The target was a periplasmic binding protein domain-containing protein.

Target sequence: MICRMKRLRVVVSLITQDNDFQVEQAAAAEDAARKLGVDVEILYADSDSIQQSQQVLSFVKAKPESRPDGIILEPVGGPALPQVARAAVAENIAWVVLNRDIGYVKELRNKFSAPFFL

Starting nanobody, numbered sequentially along its chain: DVQLVESGGGLVQPGGSLRLSCAYSGSTSSIYRVDWYRQAPGKERELVAGIAKFEYLPADSTNYADSVKGRFTISRDSAKNTVYLQMNSLKPEDTAVYYCNAKRRFSRPGGDYWGQGTQVTVSS

This is the structural model for those sequences.
Amino acid sequence: MICRMKRLRVVVSLITQDNDFQVEQAAAAEDAARKLGVDVEILYADSDSIQQSQQVLSFVKAKPESRPDGIILEPVGGPALPQVARAAVAENIAWVVLNRDIGYVKELRNKFSAPFFL
Amino acid sequence: DVQLVESGGGLVQPGGSLRLSCAYSGSTSSIYRVDWYRQAPGKERELVAGIAKFEYLPADSTNYADSVKGRFTISRDSAKNTVYLQMNSLKPEDTAVYYCNAKRRFSRPGGDYWGQGTQVTVSS
Repeated sequence: MICRMKRLRVVVSLITQDNDFQVEQAAAAEDAARKLGVDVEILYADSDSIQQSQQVLSFVKAKPESRPDGIILEPVGGPALPQVARAAVAENIAWVVLNRDIGYVKELRNKFSAPFFL
Repeated sequence: DVQLVESGGGLVQPGGSLRLSCAYSGSTSSIYRVDWYRQAPGKERELVAGIAKFEYLPADSTNYADSVKGRFTISRDSAKNTVYLQMNSLKPEDTAVYYCNAKRRFSRPGGDYWGQGTQVTVSS
């Protein structure tokens, strides 16, 4: 008899995947998920805050058995989806907001000469 | 298991067009995202375009690499389990092997599916 532990499920909402630096953000998220044993689904808002809100909200409103355990947001706009955040917390979904400075990932990578996550 | 088969590659002159197909079969009900990648000789594999479906949303979500925006269009025919990449205004730098990639909802990292690729060559 094989006993299987439930793995945490995390949604990662990114601004875009339109250039090399954004592709590295997604790869870093997948690498972290692999190291932590977490199942991940990465979303791309295409720099559209309304699209980002709709995508993320569709997971918050999913049936309880289909909801993520956490949402990690790189916000397109400054407010970082406060209404969606409230809805997520109300459903016991962990809510994490990433630094909005896209250059943050690039700066760390440049400073340390290579992505140490690869 | 899921199987992916790319087709539609070939030799084309600069400024020309090709339409790539990615047909997926097998246990496909949980496939939510299909991406096109490409890899030129001596280069790293790079994302070209992606398409994803979301429950409760009326339209698919699409995204494109900057280098192909305005020239390439990704689309999905769910009845045929096929994703298309319409490539217009092709340039020599688009020469590569093009791969499709499919993901299930909340898949384990590295649990996605790859096709074998199709060659696209843009040359005079």

All structures and binding outcomes described here were predicted computationally, not measured.

According to the prediction, Tyr32Arg + Arg108Ser made the binder better at holding the target, and this variant replaced the starting design as the reference. In CDR1, Tyr32 had rested against target Glu41; Arg32 formed a salt bridge with it and also reached target Phe59, while binder Arg105 lost its own bridge to Glu41. In CDR3, Arg108 had lain near the like charges of target Arg4 and Arg7, whereas the neutral Ser108 hydrogen-bonded to target Arg7 and Asp39. Either substitution could have produced the gain.

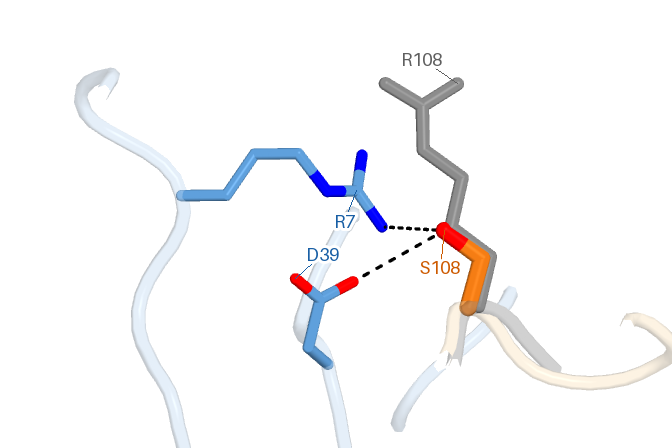
Arg108Ser beside target Arg7 and Asp39, with the old side chain in gray, the new one in orange and target residues in blue. Each close-up shows one of several predicted models, with close polar atoms joined by dashes; the text follows the consensus of the predictions, so the two can differ.

Arg32Tyr + Phe54Ile + Leu57Ser was expected to weaken binding severely, and no reliable complex was obtained. In CDR2 of the reference, Phe54 lay against target Leu43, Gln55 and Phe59, and Leu57 against target Gln54. Since the starting design had accommodated Tyr32, the loss of the aromatic ring and the leucine's nonpolar bulk seemed the likelier cause.

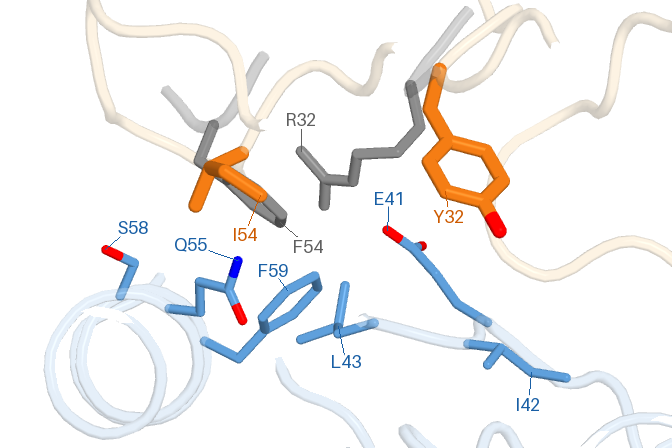
Phe54Ile and Arg32Tyr, with target Glu41, Leu43, Gln55 and Phe59.

I judged Arg32Ile + Phe54Val + Arg105His a heavy loser for predicted binding. The binder could not be placed with confidence. The substitutions removed the charge that paired with target Glu41 and shortened the side chain covering target Leu43 and Phe59; binder Arg105 had only grazed Glu41. Leaving that acid with neither arginine may have compounded the loss of the ring.

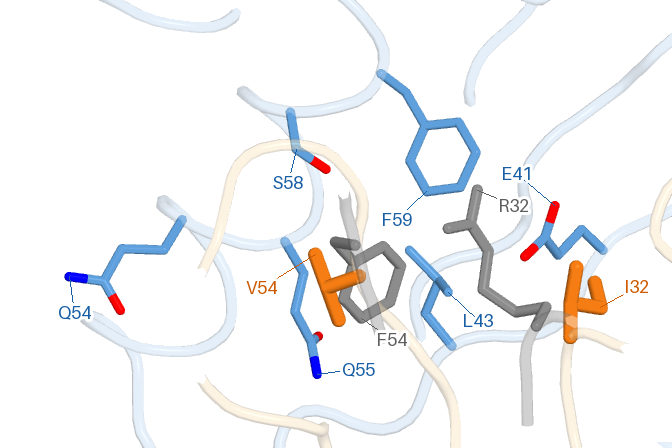
Phe54Val and Arg32Ile, with target Glu41, Leu43, Gln55 and Phe59.

When Phe54Tyr + Ser108Thr + Gly110Met was introduced into the reference, modelled binding improved, and all three substitutions were carried forward. Tyr54 kept the ring's contacts with target Leu43, Gln55 and Phe59 while adding a hydroxyl, plausibly suited to this partly polar patch. Thr108 gave up the serine's hydrogen bonds, position 110 made no consistent contact before or after, and binder Phe106 gained contact with target Asp39. These changes did not clearly explain the improvement.

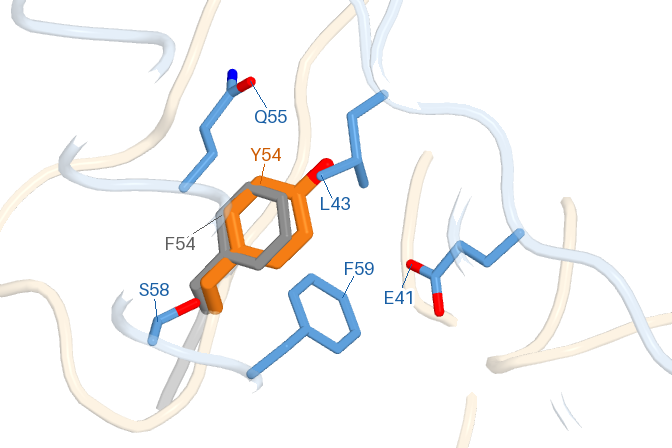
Phe54Tyr among target Leu43, Gln55, Ser58 and Phe59.

The prediction indicated that Tyr54Met + Ser107Phe made the binder much worse at holding the target. Met54 still met target Gln55 and Phe59 but no longer reached Leu43, suggesting that a flexible chain covered this surface less well than a flat ring. Binder Arg32 also lost contact with target Phe59, and framework Tyr64 lost its backbone hydrogen bond to target Asp46. New interactions, including a main-chain hydrogen bond between Phe107 in CDR3 and target Val40, did not compensate.

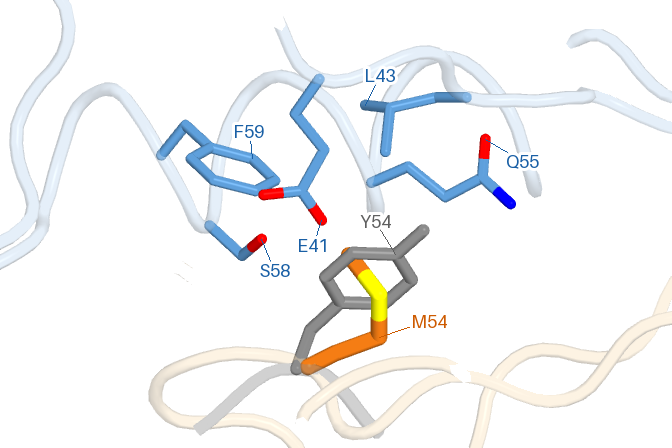
Tyr54Met, with target Leu43, Gln55 and Phe59.

Arg33Tyr + Pro109Ile was expected to weaken binding greatly, and it yielded no dependable binding geometry. Arg33 in CDR1 had lain against target Tyr44, and Pro109 in CDR3 against target Arg34. Arginine pairs well with aromatic rings and proline restrains loops, so either a lost contact or a loosened CDR3 could have been responsible.

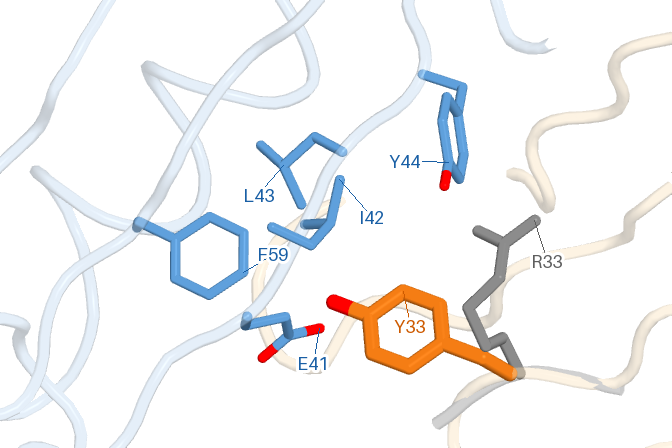
Arg33Tyr laid onto the reference pose, near target Glu41, Leu43 and Tyr44.

I rated Tyr56Phe + Leu57Thr + Arg105Tyr about neutral for predicted binding, and the reference was retained. In CDR2, position 56 shifted from target Ala62 to Lys61, while Thr57 kept target Gln54 but lost Ser58. Tyr105 settled against target Val40 and Glu41, and binder Glu55 gained a backbone hydrogen bond to target Ser58. However, binder Phe106 lost its backbone hydrogen bond to target Glu41 and its contact with Pro68. Gains and losses apparently cancelled.

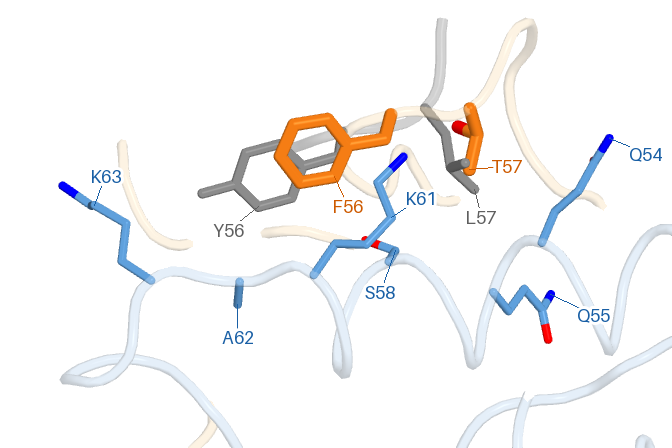
Tyr56Phe and Leu57Thr, with target Gln54, Ser58, Lys61 and Ala62.

When Tyr56Leu + Leu57Asp + Ser107Thr was introduced, computed binding fell sharply, leaving no credible complex. Binder Tyr56 had touched target Ala62, Leu57 had rested on the helical target residues Gln54 and Ser58, and Ser107 had only brushed target Val40. As the preceding variant had tolerated Phe56 and Thr57, losing the ring or pressing a carboxylate against the helix seemed plausible causes, though neither was isolated.

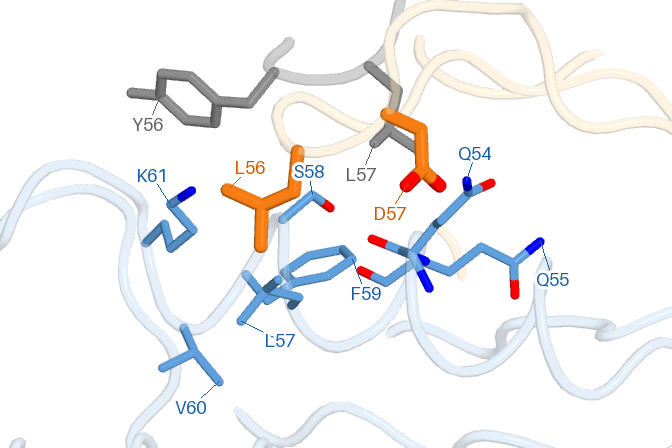
Tyr56Leu and Leu57Asp laid onto the reference pose, beside target Gln54, Ser58 and Lys61.

According to the prediction, Arg33Gln + Tyr54Leu + Phe106His left the binder worse at holding the target. It also docked differently: position 33 moved from target Tyr44 to Arg7, and position 54 left its patch for target Glu30. In CDR3, Phe106 had nestled among target Arg9, Val10, Val11, Asp39, Glu41, Phe59 and Pro68, whereas His106 retained only the backbone hydrogen bond to Glu41. The more polar imidazole probably suited the nonpolar parts of that pocket poorly, although all three substitutions may have contributed.

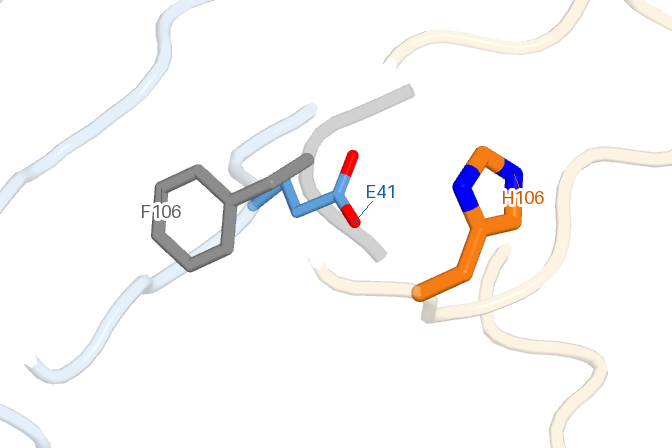
Phe106His and target Glu41, with the old binder laid onto the new pose.

Arg32Val + Ser107Asn + Thr108Arg was expected to improve binding, and this variant became the reference. Val32 scarcely reached target Glu41, but binder Arg105 recovered its salt bridge to that residue and lay against target Phe59. Arg108 formed a salt bridge with target Asp39, which threonine had merely grazed, although it again sat near the positive target Arg7. Asn107, like serine, hardly touched target Val40. Pairing both acids may have outweighed the repulsion, suggesting that the value of Arg108 depended on its surroundings.

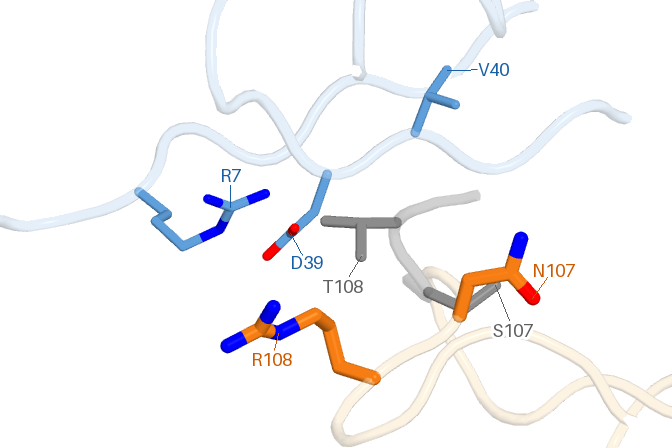
Thr108Arg and Ser107Asn near target Arg7, Asp39 and Val40, with the old binder laid onto the new pose.

I considered Val32Thr + Phe106Leu a major loser for modelled binding, and its position on the target was uncertain. Threonine resembles valine in shape, and binder Val32 had made little contact. Suspicion therefore fell on Leu106, which is hydrophobic but lacks the broad ring that had spanned target Val11, Phe59 and Pro68.

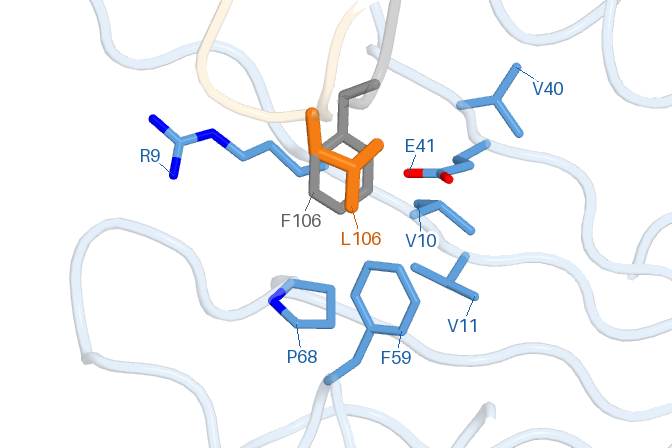
Phe106Leu among target Arg9, Val11, Glu41, Phe59 and Pro68.

When Tyr54Arg + Leu57Ile + Phe106Thr was introduced, predicted binding was greatly weakened, and no convincing arrangement emerged. Binder Tyr54 and Phe106 had both leaned on target Phe59; one became charged and the other small and polar. Those changes probably mattered more than the conservative exchange beside target Gln54.

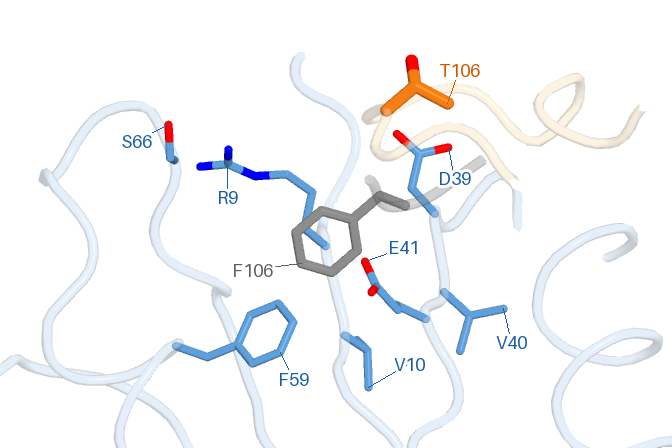
Phe106Thr laid onto the reference pose, near target Arg9, Val40, Glu41 and Phe59.

In the prediction, Tyr56Leu + Phe106Leu made the binder far worse at holding the target, with no trustworthy placement. Leucine replaced both the ring beside target Lys61 and the ring in the pocket lined by target Val11 and Phe59. Each substitution had already appeared in a strongly disfavored variant, which suggested that hydrophobicity alone was insufficient but did not separate their effects.

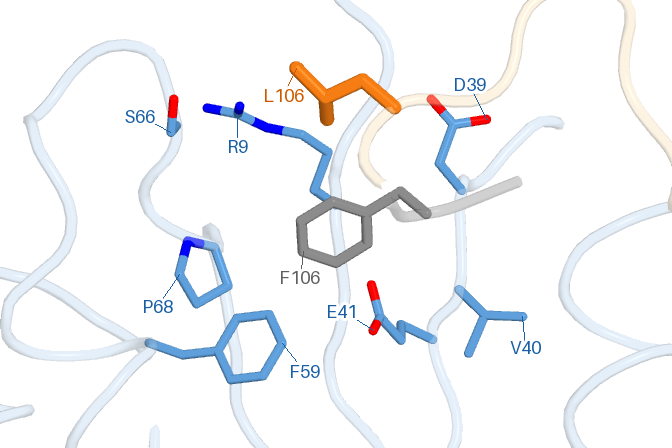
Phe106Leu laid onto the reference pose, near target Arg9, Glu41, Phe59 and Pro68.

Glu55Ser + Phe106Tyr was expected to weaken binding drastically, and the complex could not be modelled reliably. Glu55 in CDR2 had only skimmed target Ser58 and Ala62, whereas binder Phe106 had been closely surrounded. The pocket may have lacked room or a partner for the tyrosine hydroxyl, although an effect of Ser55 on loop shape could not be excluded.

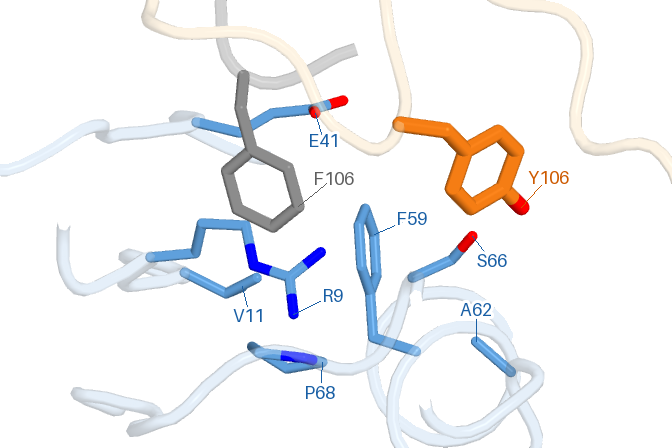
Phe106Tyr laid onto the reference pose, among target Val11, Phe59, Ser66 and Pro68.

I judged Tyr54Ser + Leu57Gly + Phe106Val a loser by a wide margin for computed binding, again without a well-defined complex. All three side chains became smaller, presumably stripping away the surface that had met target Leu43, Gln54 and the pocket around Phe59. Glycine may also have made CDR2 more flexible.

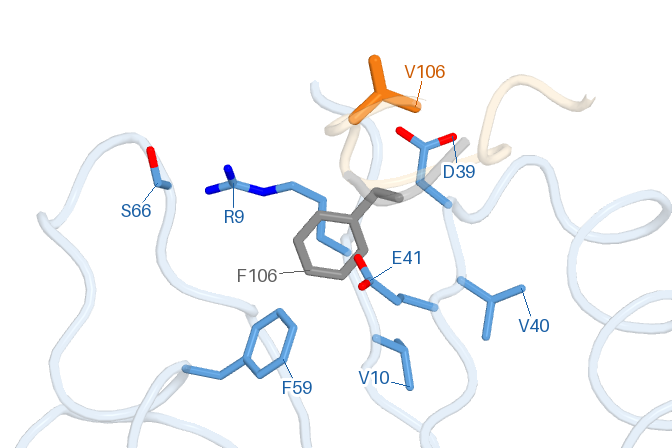
Phe106Val laid onto the reference pose, near target Arg9, Val40, Glu41 and Phe59.

The best design overall was the tenth variant, which differed from the start by Tyr32Val + Phe54Tyr + Ser107Asn + Gly110Met, position 108 having returned to arginine. It was predicted to bind far better than the starting design, with moderate confidence in its interface.

Final sequence: DVQLVESGGGLVQPGGSLRLSCAYSGSTSSIVRVDWYRQAPGKERELVAGIAKYEYLPADSTNYADSVKGRFTISRDSAKNTVYLQMNSLKPEDTAVYYCNAKRRFNRPMGDYWGQGTQVTVSS

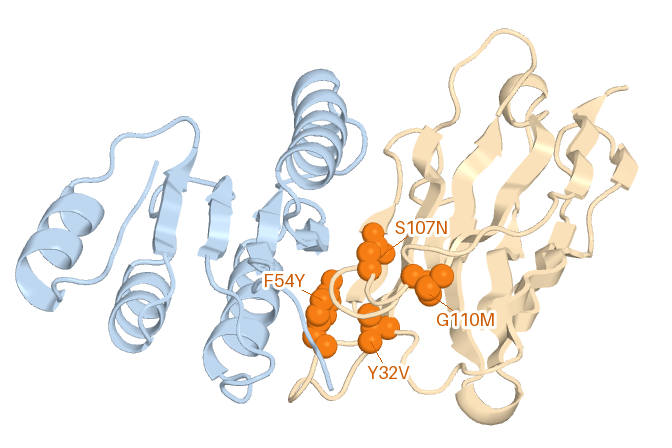
The whole final complex, with the target in pale blue, the binder in pale orange and side chains that differ from the start as orange spheres.

Taken together, the predictions favored two aromatic anchors around target Phe59. One was phenylalanine at binder position 106, reaching target Val11 and Pro68 and making a backbone hydrogen bond to Glu41. The other was tyrosine or phenylalanine at binder position 54, covering target Leu43 and Gln55. They also favored a positive partner for target Glu41, supplied from binder position 32 or 105, and the best design paired Arg108 with target Asp39 as well. Supporting contacts came from binder Arg33 against target Tyr44, an aromatic residue at 56, an uncharged one such as leucine or threonine at 57, and framework residues beside target Gln17, Asp18 and Asp46.

The changes to avoid, by these predictions, were any replacement of binder Phe106, even by leucine or tyrosine, loss of the ring at 54 or 56, replacement of Arg33, and aspartate, serine or glycine at 57. Because every variant combined substitutions, these preferences remained inferences about the individual positions.